# Designing a nanobody against a haloarchaeal cytidine deaminase

The target is cytidine deaminase from unclassified Halobacteriales: MSELLEEARAAVDAAYAPYSEYGVGAALRTADGTVYTGCNIENANFSNSLHAEEVALGTAVRDGHREFDRVAVSSAERDGVTPCGMCRQSLAEFCEESFLVVCEGEDGPVEYELGELLPETISREMVER

The starting nanobody, numbered sequentially rather than by an antibody scheme, is: QVQLQESGGGLVQPGGSLRLSCAASGLTYSRKVMSWYRQAPGKERELVATTSTSGDYTQYADSVKGRFTISRDNAKNTVSLQMNSLKPEDTAVYYCNLIEYEYPYYDEYWGQGTQVTVSS

Here is the predicted structure of the unmutated complex.
């Protein structure tokens, strides 16, 4: 089990998701090994909600980091939660296509390269189904 | 396709009551956040009340707390707004809002609106 995924799991407990009741945690690792976590923060006006990955990235960037090697995303509600298109684009601003995305899977952690997620709307549909 | 059917609007005297209802059909996801908004002429649309997917968490605009009660029936995908002690400033078009949610994606839907008029 990835230690980074454990950090993402722990971050779920901090989620502010009273409306959907769908908590998500993320853990982002910088190139120098520093880990930043985030959780989703819902707003009654859902367009203003913040995603777990964006919280982690924003914190890391605020601290001056610009290079990252992987992110883990977790939810207690289902396996296969991956970054959305907006979060993938935010990550792509800083990360190479070989950047790793670690998710919960049926038989343990599953890894994707960022490059295989960016061009694939299929990944979004697979997760939602 | 998702459709929202609103009912219950009308003309009422100050101090009176109305009950708005909204039924949703065509839904895909299990997580649904349902809300009521209102818009008076010349003003921005404002949140009136919202209820969580389970119905266990509710939130109200300060201007309606203690007077309005939101409730939902998840088996029928229906949300209601009981409006008591109505005031002229409650006059507005009331809109049903539904968020279908599966993190990180959501779809938002709006009803056509129902007019509530509070006048003596």
């Amino acid at each position: 089990m990835s230690e980074l995924l454990e950090e993402a799991r722990a971050a779920v407990d901090a989620a502010y998701a009273p409306y959907s009741e769908y908590g998500v945690g993320a853990a982002l690792r910088t190139a120098d090994g520093t880990v930043y976590t985030g959780c989703n923060i819902e707003n009654a006006n859902f367009s203003n909600s913040l995603h777990a990955e964006e919280v982690a990235l924003g914190t890391a960037v605020r601290d001056g980091h610009r290079e990252f090697d992987r992110v883990a995303v977790s939810s207690a509600e289902r396996d296969g939660v991956t970054p959305c298109g907006m979060c993938r684009q935010s990550l792509a601003e800083f990360c190479e296509e070989s950047f790793l995305v670690v998710c919960e899977g049926e038989d343990g952690p599953v890894e994707y390269e960022l490059g295989e997620l960016l061009p694939e709307t299929i990944s979004r549909e697979m997760v939602e189904r | 396709q998702v459709q929202l059917q609103e009912s219950g609007g009308g003309l009422v005297q100050p101090g009176g009551s109305l009950r708005l209802s909204c039924a949703a059909s065509g839904l895909t996801y299990s997580r649904k956040v349902m809300s009521w908004y209102r818009q008076a002429p010349g003003k921005e649309r404002e949140l009136v009340a919202t209820t969580s997917t389970s119905g266990d968490y509710t939130q109200y605009a300060d201007s309606v707390k203690g007077r309005f009660t939101i409730s939902r029936d998840n088996a029928k995908n229906t949300v209601s707004l009981q409006m008591n002690s109505l005031k002229p400033e409650d006059t507005a078009v009331y809109y049903c809002n539904l968020i279908e949610y599966e993190y990180p994606y959501y779809d938002e839907y709006w009803g056509q609106g129902t007019q509530v008029t509070v006048s003596s």

All structures and binding outcomes here are computed predictions, not measurements.

## Y101I/Y105D/E108Y

With these CDR3 substitutions, the design is superior to the start by the score and becomes the working design. The starting nanobody cannot be placed reliably on the target. Now I101 rests against target S20 and F46, and Y108 against target S47, while D105 finds no stable partner. The new nonpolar contacts may anchor the loop, though no single substitution can be credited.

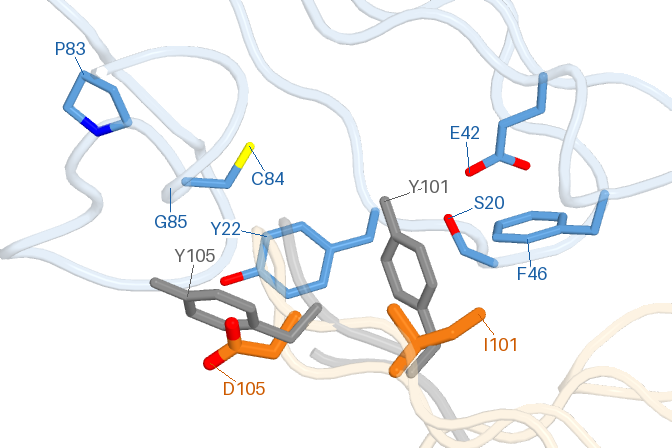
Y101I and Y105D near target S20, F46 and C84, with old side chains gray, new ones orange and target residues blue. These views use one predicted model apiece and draw its polar contacts as dashes; some don't hold up in repeat predictions, and the text doesn't count them.

## Y57V/I101F/Y108E

Combining Y57V in CDR2 with I101F/Y108E in CDR3 gives an inferior score. In the working design, binder Y57 hydrogen-bonds to target Y16 and lies against P18 and Y19. Valine shortens that side chain, phenylalanine adds bulk beside target F46, and glutamate replaces the ring at target S47. Any of these might explain why the binding mode becomes uncertain.

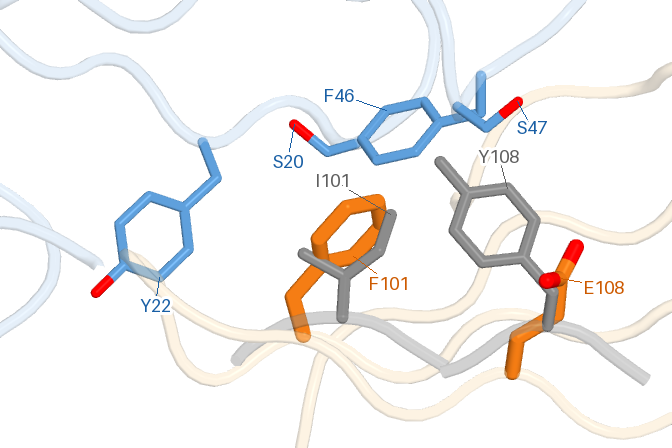
I101F and Y108E with target S20, Y22, F46 and S47.

## R31D/T53Y/P104Y

This design, altered in all three CDRs, is far inferior by the score. Binder R31 normally forms a salt bridge with target E77, hydrogen-bonds to the S20 and E21 backbone, and touches Y22. Aspartate would bring negative charge to this acidic patch. Tyrosines also replace binder T53, which bonds to the target's Y19 and S20 backbone, and binder P104, which sits against P83 and C84. No dependable pose remains.

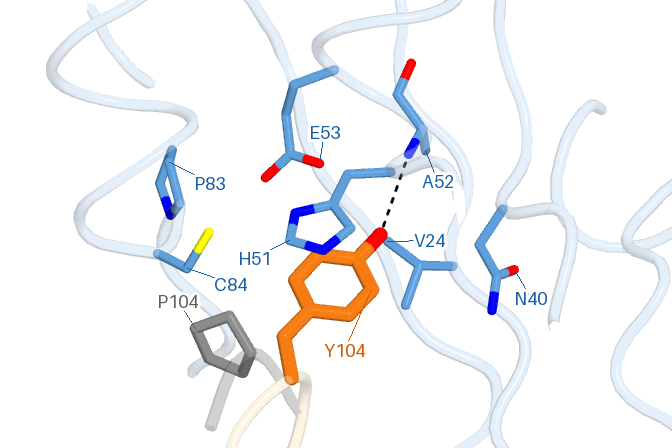
P104Y among target V24, H51, E53, P83 and C84.

## T53F/I101M

The score rates this CDR2 and CDR3 pair far inferior, and the placement is again unreliable. Phenylalanine lacks the hydroxyl that binder T53 offers to the target backbone, and methionine puts a flexible chain where branched I101 meets target S20 and F46. Either could loosen the fit.

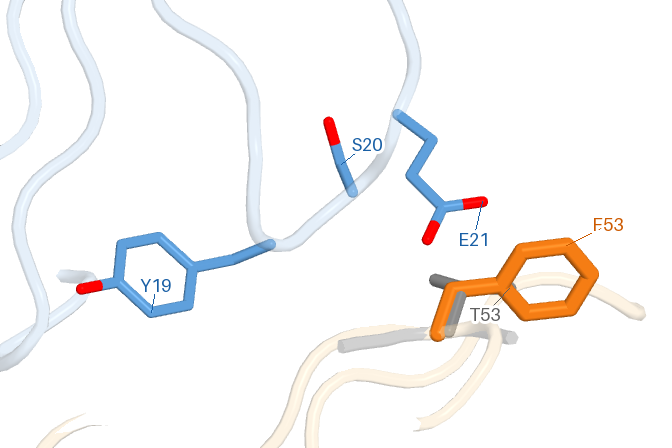
T53F beside target Y19, S20 and E21.

## E102Q/Y108H

These CDR3 substitutions leave the score essentially level, so the working design is unchanged. Binder Q102 gives up glutamate's salt bridge to target R78, H108 keeps the contact with target S47, and R31 gains packing against target S20. Unless the effects cancel, the salt bridge contributes little and a smaller ring suffices at 108.

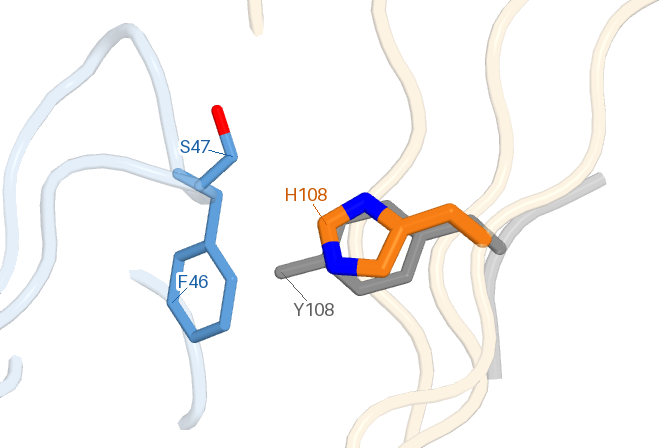
Y108H next to target F46 and S47.

## V33P/Y103V

Placing proline in CDR1 and valine in CDR3 yields an inferior design by the score. Binder V33 touches target Y19 and F46, whereas proline reaches only Y19. Binder Y103 lies among target Y22, V24, H51 and V81, hydrogen-bonding to E53, the A52 backbone and, through its own backbone, R78. Valine keeps only Y22 and V81, probably because it is short and nonpolar. Binder R31 and S54 also lose hydrogen bonds to the target's S20–E21 segment.

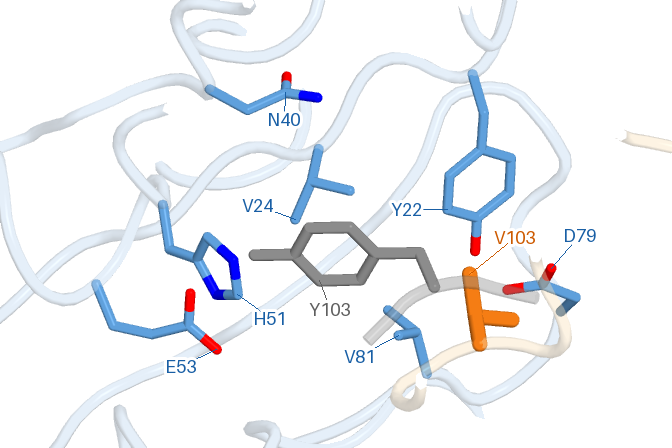
Y103V with target Y22, V24, H51, E53 and V81.

## Y57F/P104E

This design is superior by the score and becomes the working design. In CDR2, F57 loses the hydrogen bond to target Y16 but stays against P18 and Y19, suggesting that the ring matters more than the hydroxyl. In CDR3, E104 trades proline's contact with target P83 for V24 and H51, and both touches C84 and hydrogen-bonds to its backbone. That deeper reach may outweigh repulsion from nearby target E53.

Other binder residues adjust. Y103 leaves target Y22, V24 and H51 and meets D79, Y106 hydrogen-bonds to H51, and framework L47 touches N45.

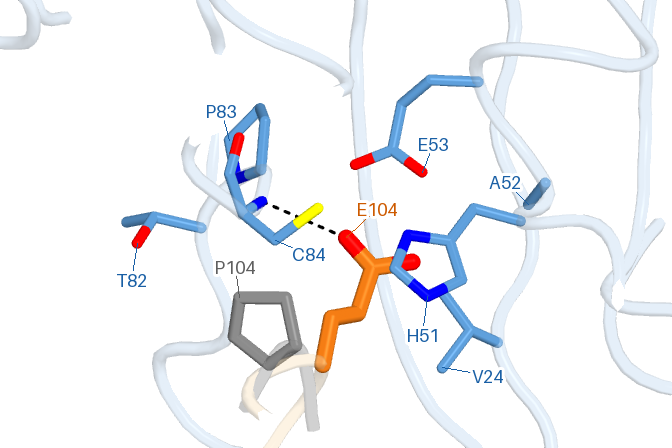
P104E among target V24, H51, E53 and C84.

## S54T/Y103H/Y108R

By the score, this trio is inferior to the working design. In CDR2, T54 preserves serine's hydrogen bonds to target E21 and adds packing. In CDR3, H103 keeps target V81, gains Y22 and hydrogen-bonds to D79, while R108 replaces packing on target S47 with a hydrogen bond. Binder L47 loses target N45. The contacts do not clearly explain the decline, although new hydrogen bonds must always repay the cost of displacing water.

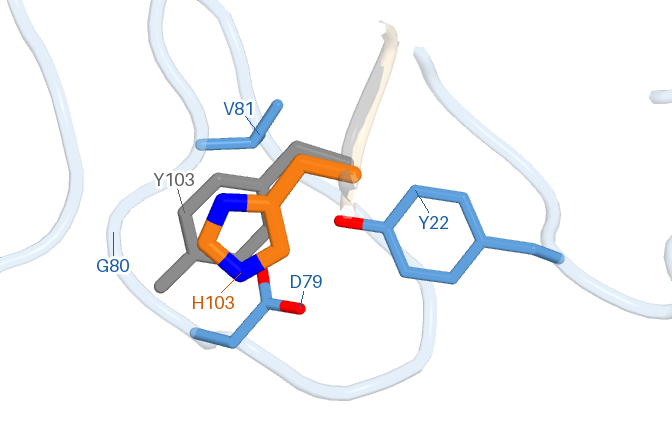
Y103H with target Y22, D79, G80 and V81.

## R31M/S52Y

Substituting these CDR1 and CDR2 residues makes the score far inferior. Methionine cannot reproduce binder R31's salt bridge to target E77 or its hydrogen bond to the S20 backbone. Binder S52 fits against target Y19 and E21, hydrogen-bonding to the latter, and tyrosine may be too large there. The model no longer settles on a pose.

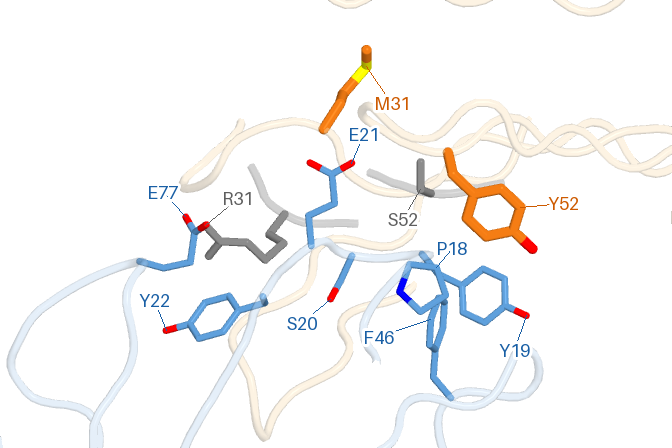
R31M and S52Y around target Y19, S20, E21 and E77.

## E104P/Y108E

Restoring both starting CDR3 residues produces a far inferior score. Binder P104 touches target H51 and C84 but loses V24 and the hydrogen bond to the C84 backbone. Binder E108 holds no lasting contact where tyrosine met target S47. Although binder Y103 gains target Y22, V24 and N40, V33 loses target F46 and L47 loses A44 and N45. The damage therefore appears to spread beyond CDR3.

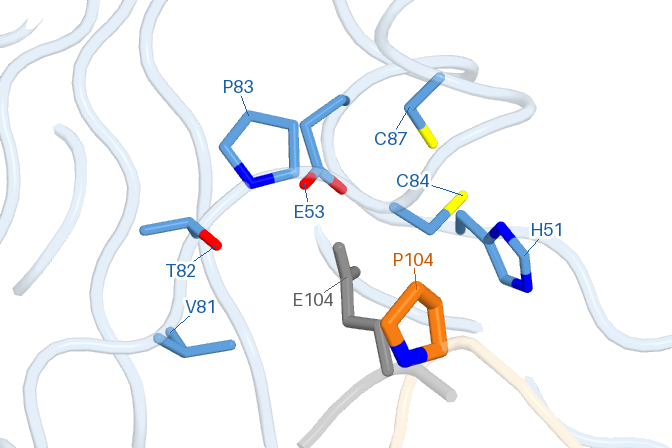
E104P near target H51, E53, P83 and C84.

## I99V/Y106E

The score is superior with this CDR3 pair, which is carried into the working design. Both binder positions stay against target F46. E106 no longer packs on target H51 but still hydrogen-bonds to it, and binder L47 loses target N45. The contacts offer no clear reason for the gain. Smaller side chains may ease crowding, or carboxylate may suit the histidine better.

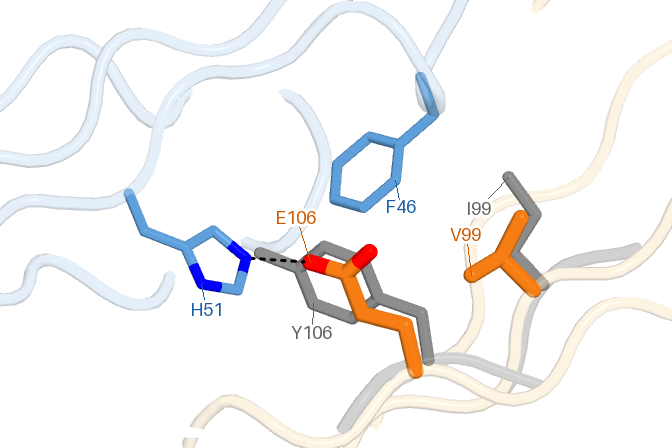
I99V and Y106E beside target F46 and H51.

## F57V/E104P

This CDR2 and CDR3 combination is inferior by the score. Binder V57 retains target P18 but loses Y19. P104 returns to target P83 and C84, giving up V24, H51 and the hydrogen bond. Binder Y103 exchanges target D79 for Y22, and E102 regains its salt bridge to R78, apparently without making up the losses.

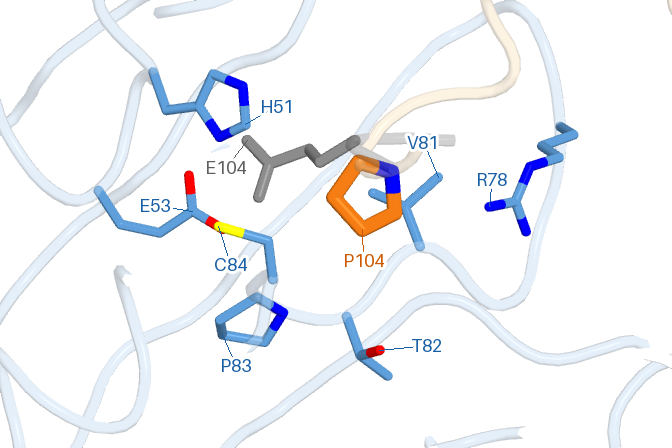
E104P with target H51, R78, P83 and C84.

## S52N/F57V/D105G

Two CDR2 substitutions and a CDR3 glycine leave the design far inferior by the score. Binder N52 keeps target Y19 but abandons E21 for a hydrogen bond to the P18 backbone. V57 only grazes target P18 and Y19. Binder D105 had merely brushed target C84, and glycine, with no stable contact, may loosen the loop. Binder L47 regains target N45, but E104 withdraws from V24 and H51, and binder D56 approaches the like charge of target E21.

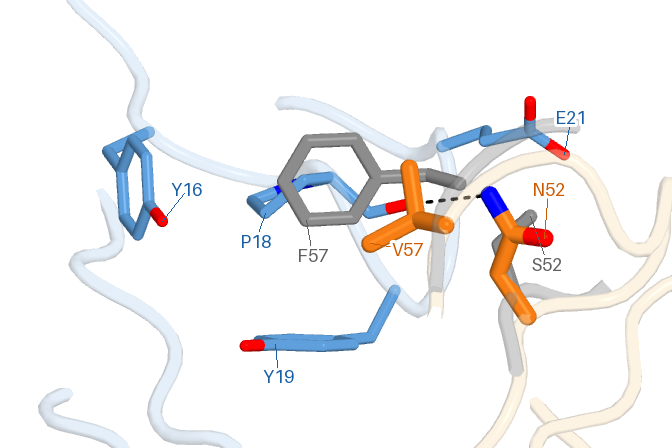
S52N and F57V with target Y16, P18, Y19 and E21.

## T53Y/Y103I

Here the score is inferior. In CDR2, Y53 keeps the main-chain pairing with target Y19 and touches E21, but loses threonine's other hydrogen bonds to the Y19 and S20 backbone. In CDR3, I103 keeps target V81 and swaps D79 for Y22. Binder E104 and Y108 gain target V81 and F46, respectively, yet the extra packing seems a poor exchange.

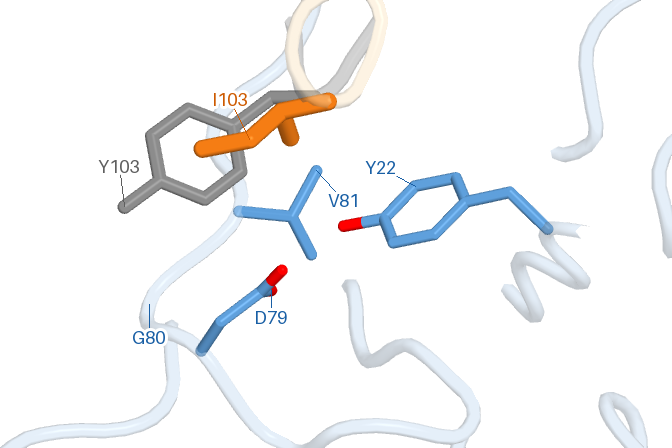
Y103I near target Y22, D79 and V81.

## T53K/V99L

The score also finds this pair inferior. In CDR2, K53 keeps the main-chain pairing and touches target E21, but forms no salt bridge and loses the same hydrogen bonds as tyrosine. In CDR3, L99 still meets target F46. Binder V33 loses F46, while Y108 gains a hydrogen bond to the target's S47 backbone. Every replacement of binder T53 accompanies a decline, suggesting that its small size and hydroxyl matter, though none is tested alone.

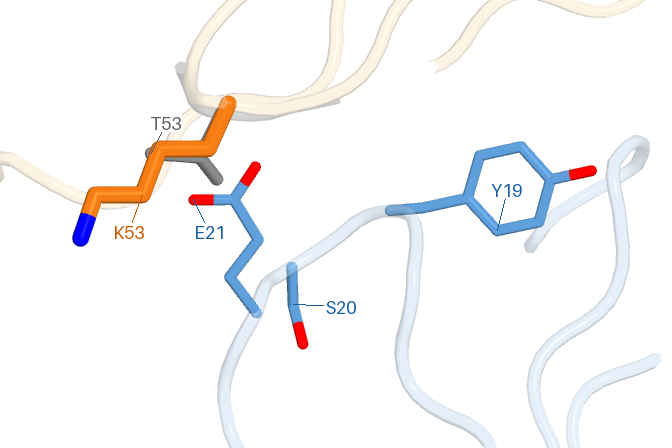
T53K beside target Y19, S20 and E21.

## The final design

The best design carries Y57F/I99V/Y101I/P104E/Y105D/Y106E/E108Y. It is far superior to the start by the score, with moderate confidence in the predicted interface.

Its sequence is: QVQLQESGGGLVQPGGSLRLSCAASGLTYSRKVMSWYRQAPGKERELVATTSTSGDFTQYADSVKGRFTISRDNAKNTVSLQMNSLKPEDTAVYYCNLVEIEYEDEDYYWGQGTQVTVSS

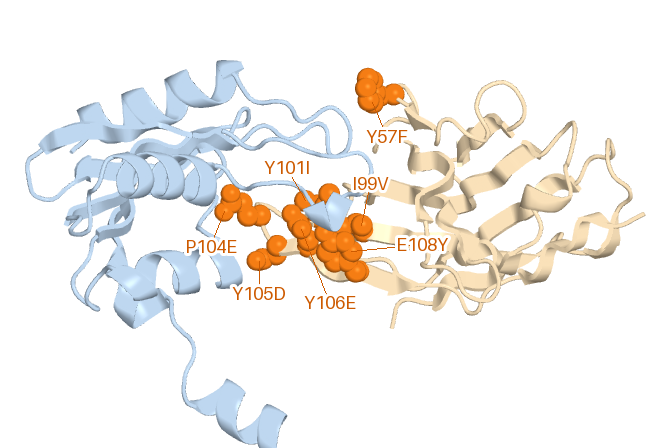
The final complex, with the target pale blue, the binder pale orange and side chains that differ from the start as orange spheres.

## What this target wants from a binder

Along target P18–Y22, the predictions favor small hydroxyl-bearing residues at binder positions 52–54, an aromatic ring at 57, and R31 paired with target E77. Around target F46, they favor branched nonpolar side chains at 33, 99 and 101, with a ring at 108 against target S47. Binder Y37, L47, T50 and Q59 support the interface at target A44 and N45.

Further along CDR3, they favor tyrosine at 103 against target D79 and V81, glutamate at 104 reaching the C84 backbone, and glutamate at 106 bonding to H51.

They disfavor losing the charge at binder 31, enlarging 52 or 53, shrinking 57 or 103, restoring proline at 104, and placing a charge at 108. Because the substitutions always come in combinations, each preference remains an inference.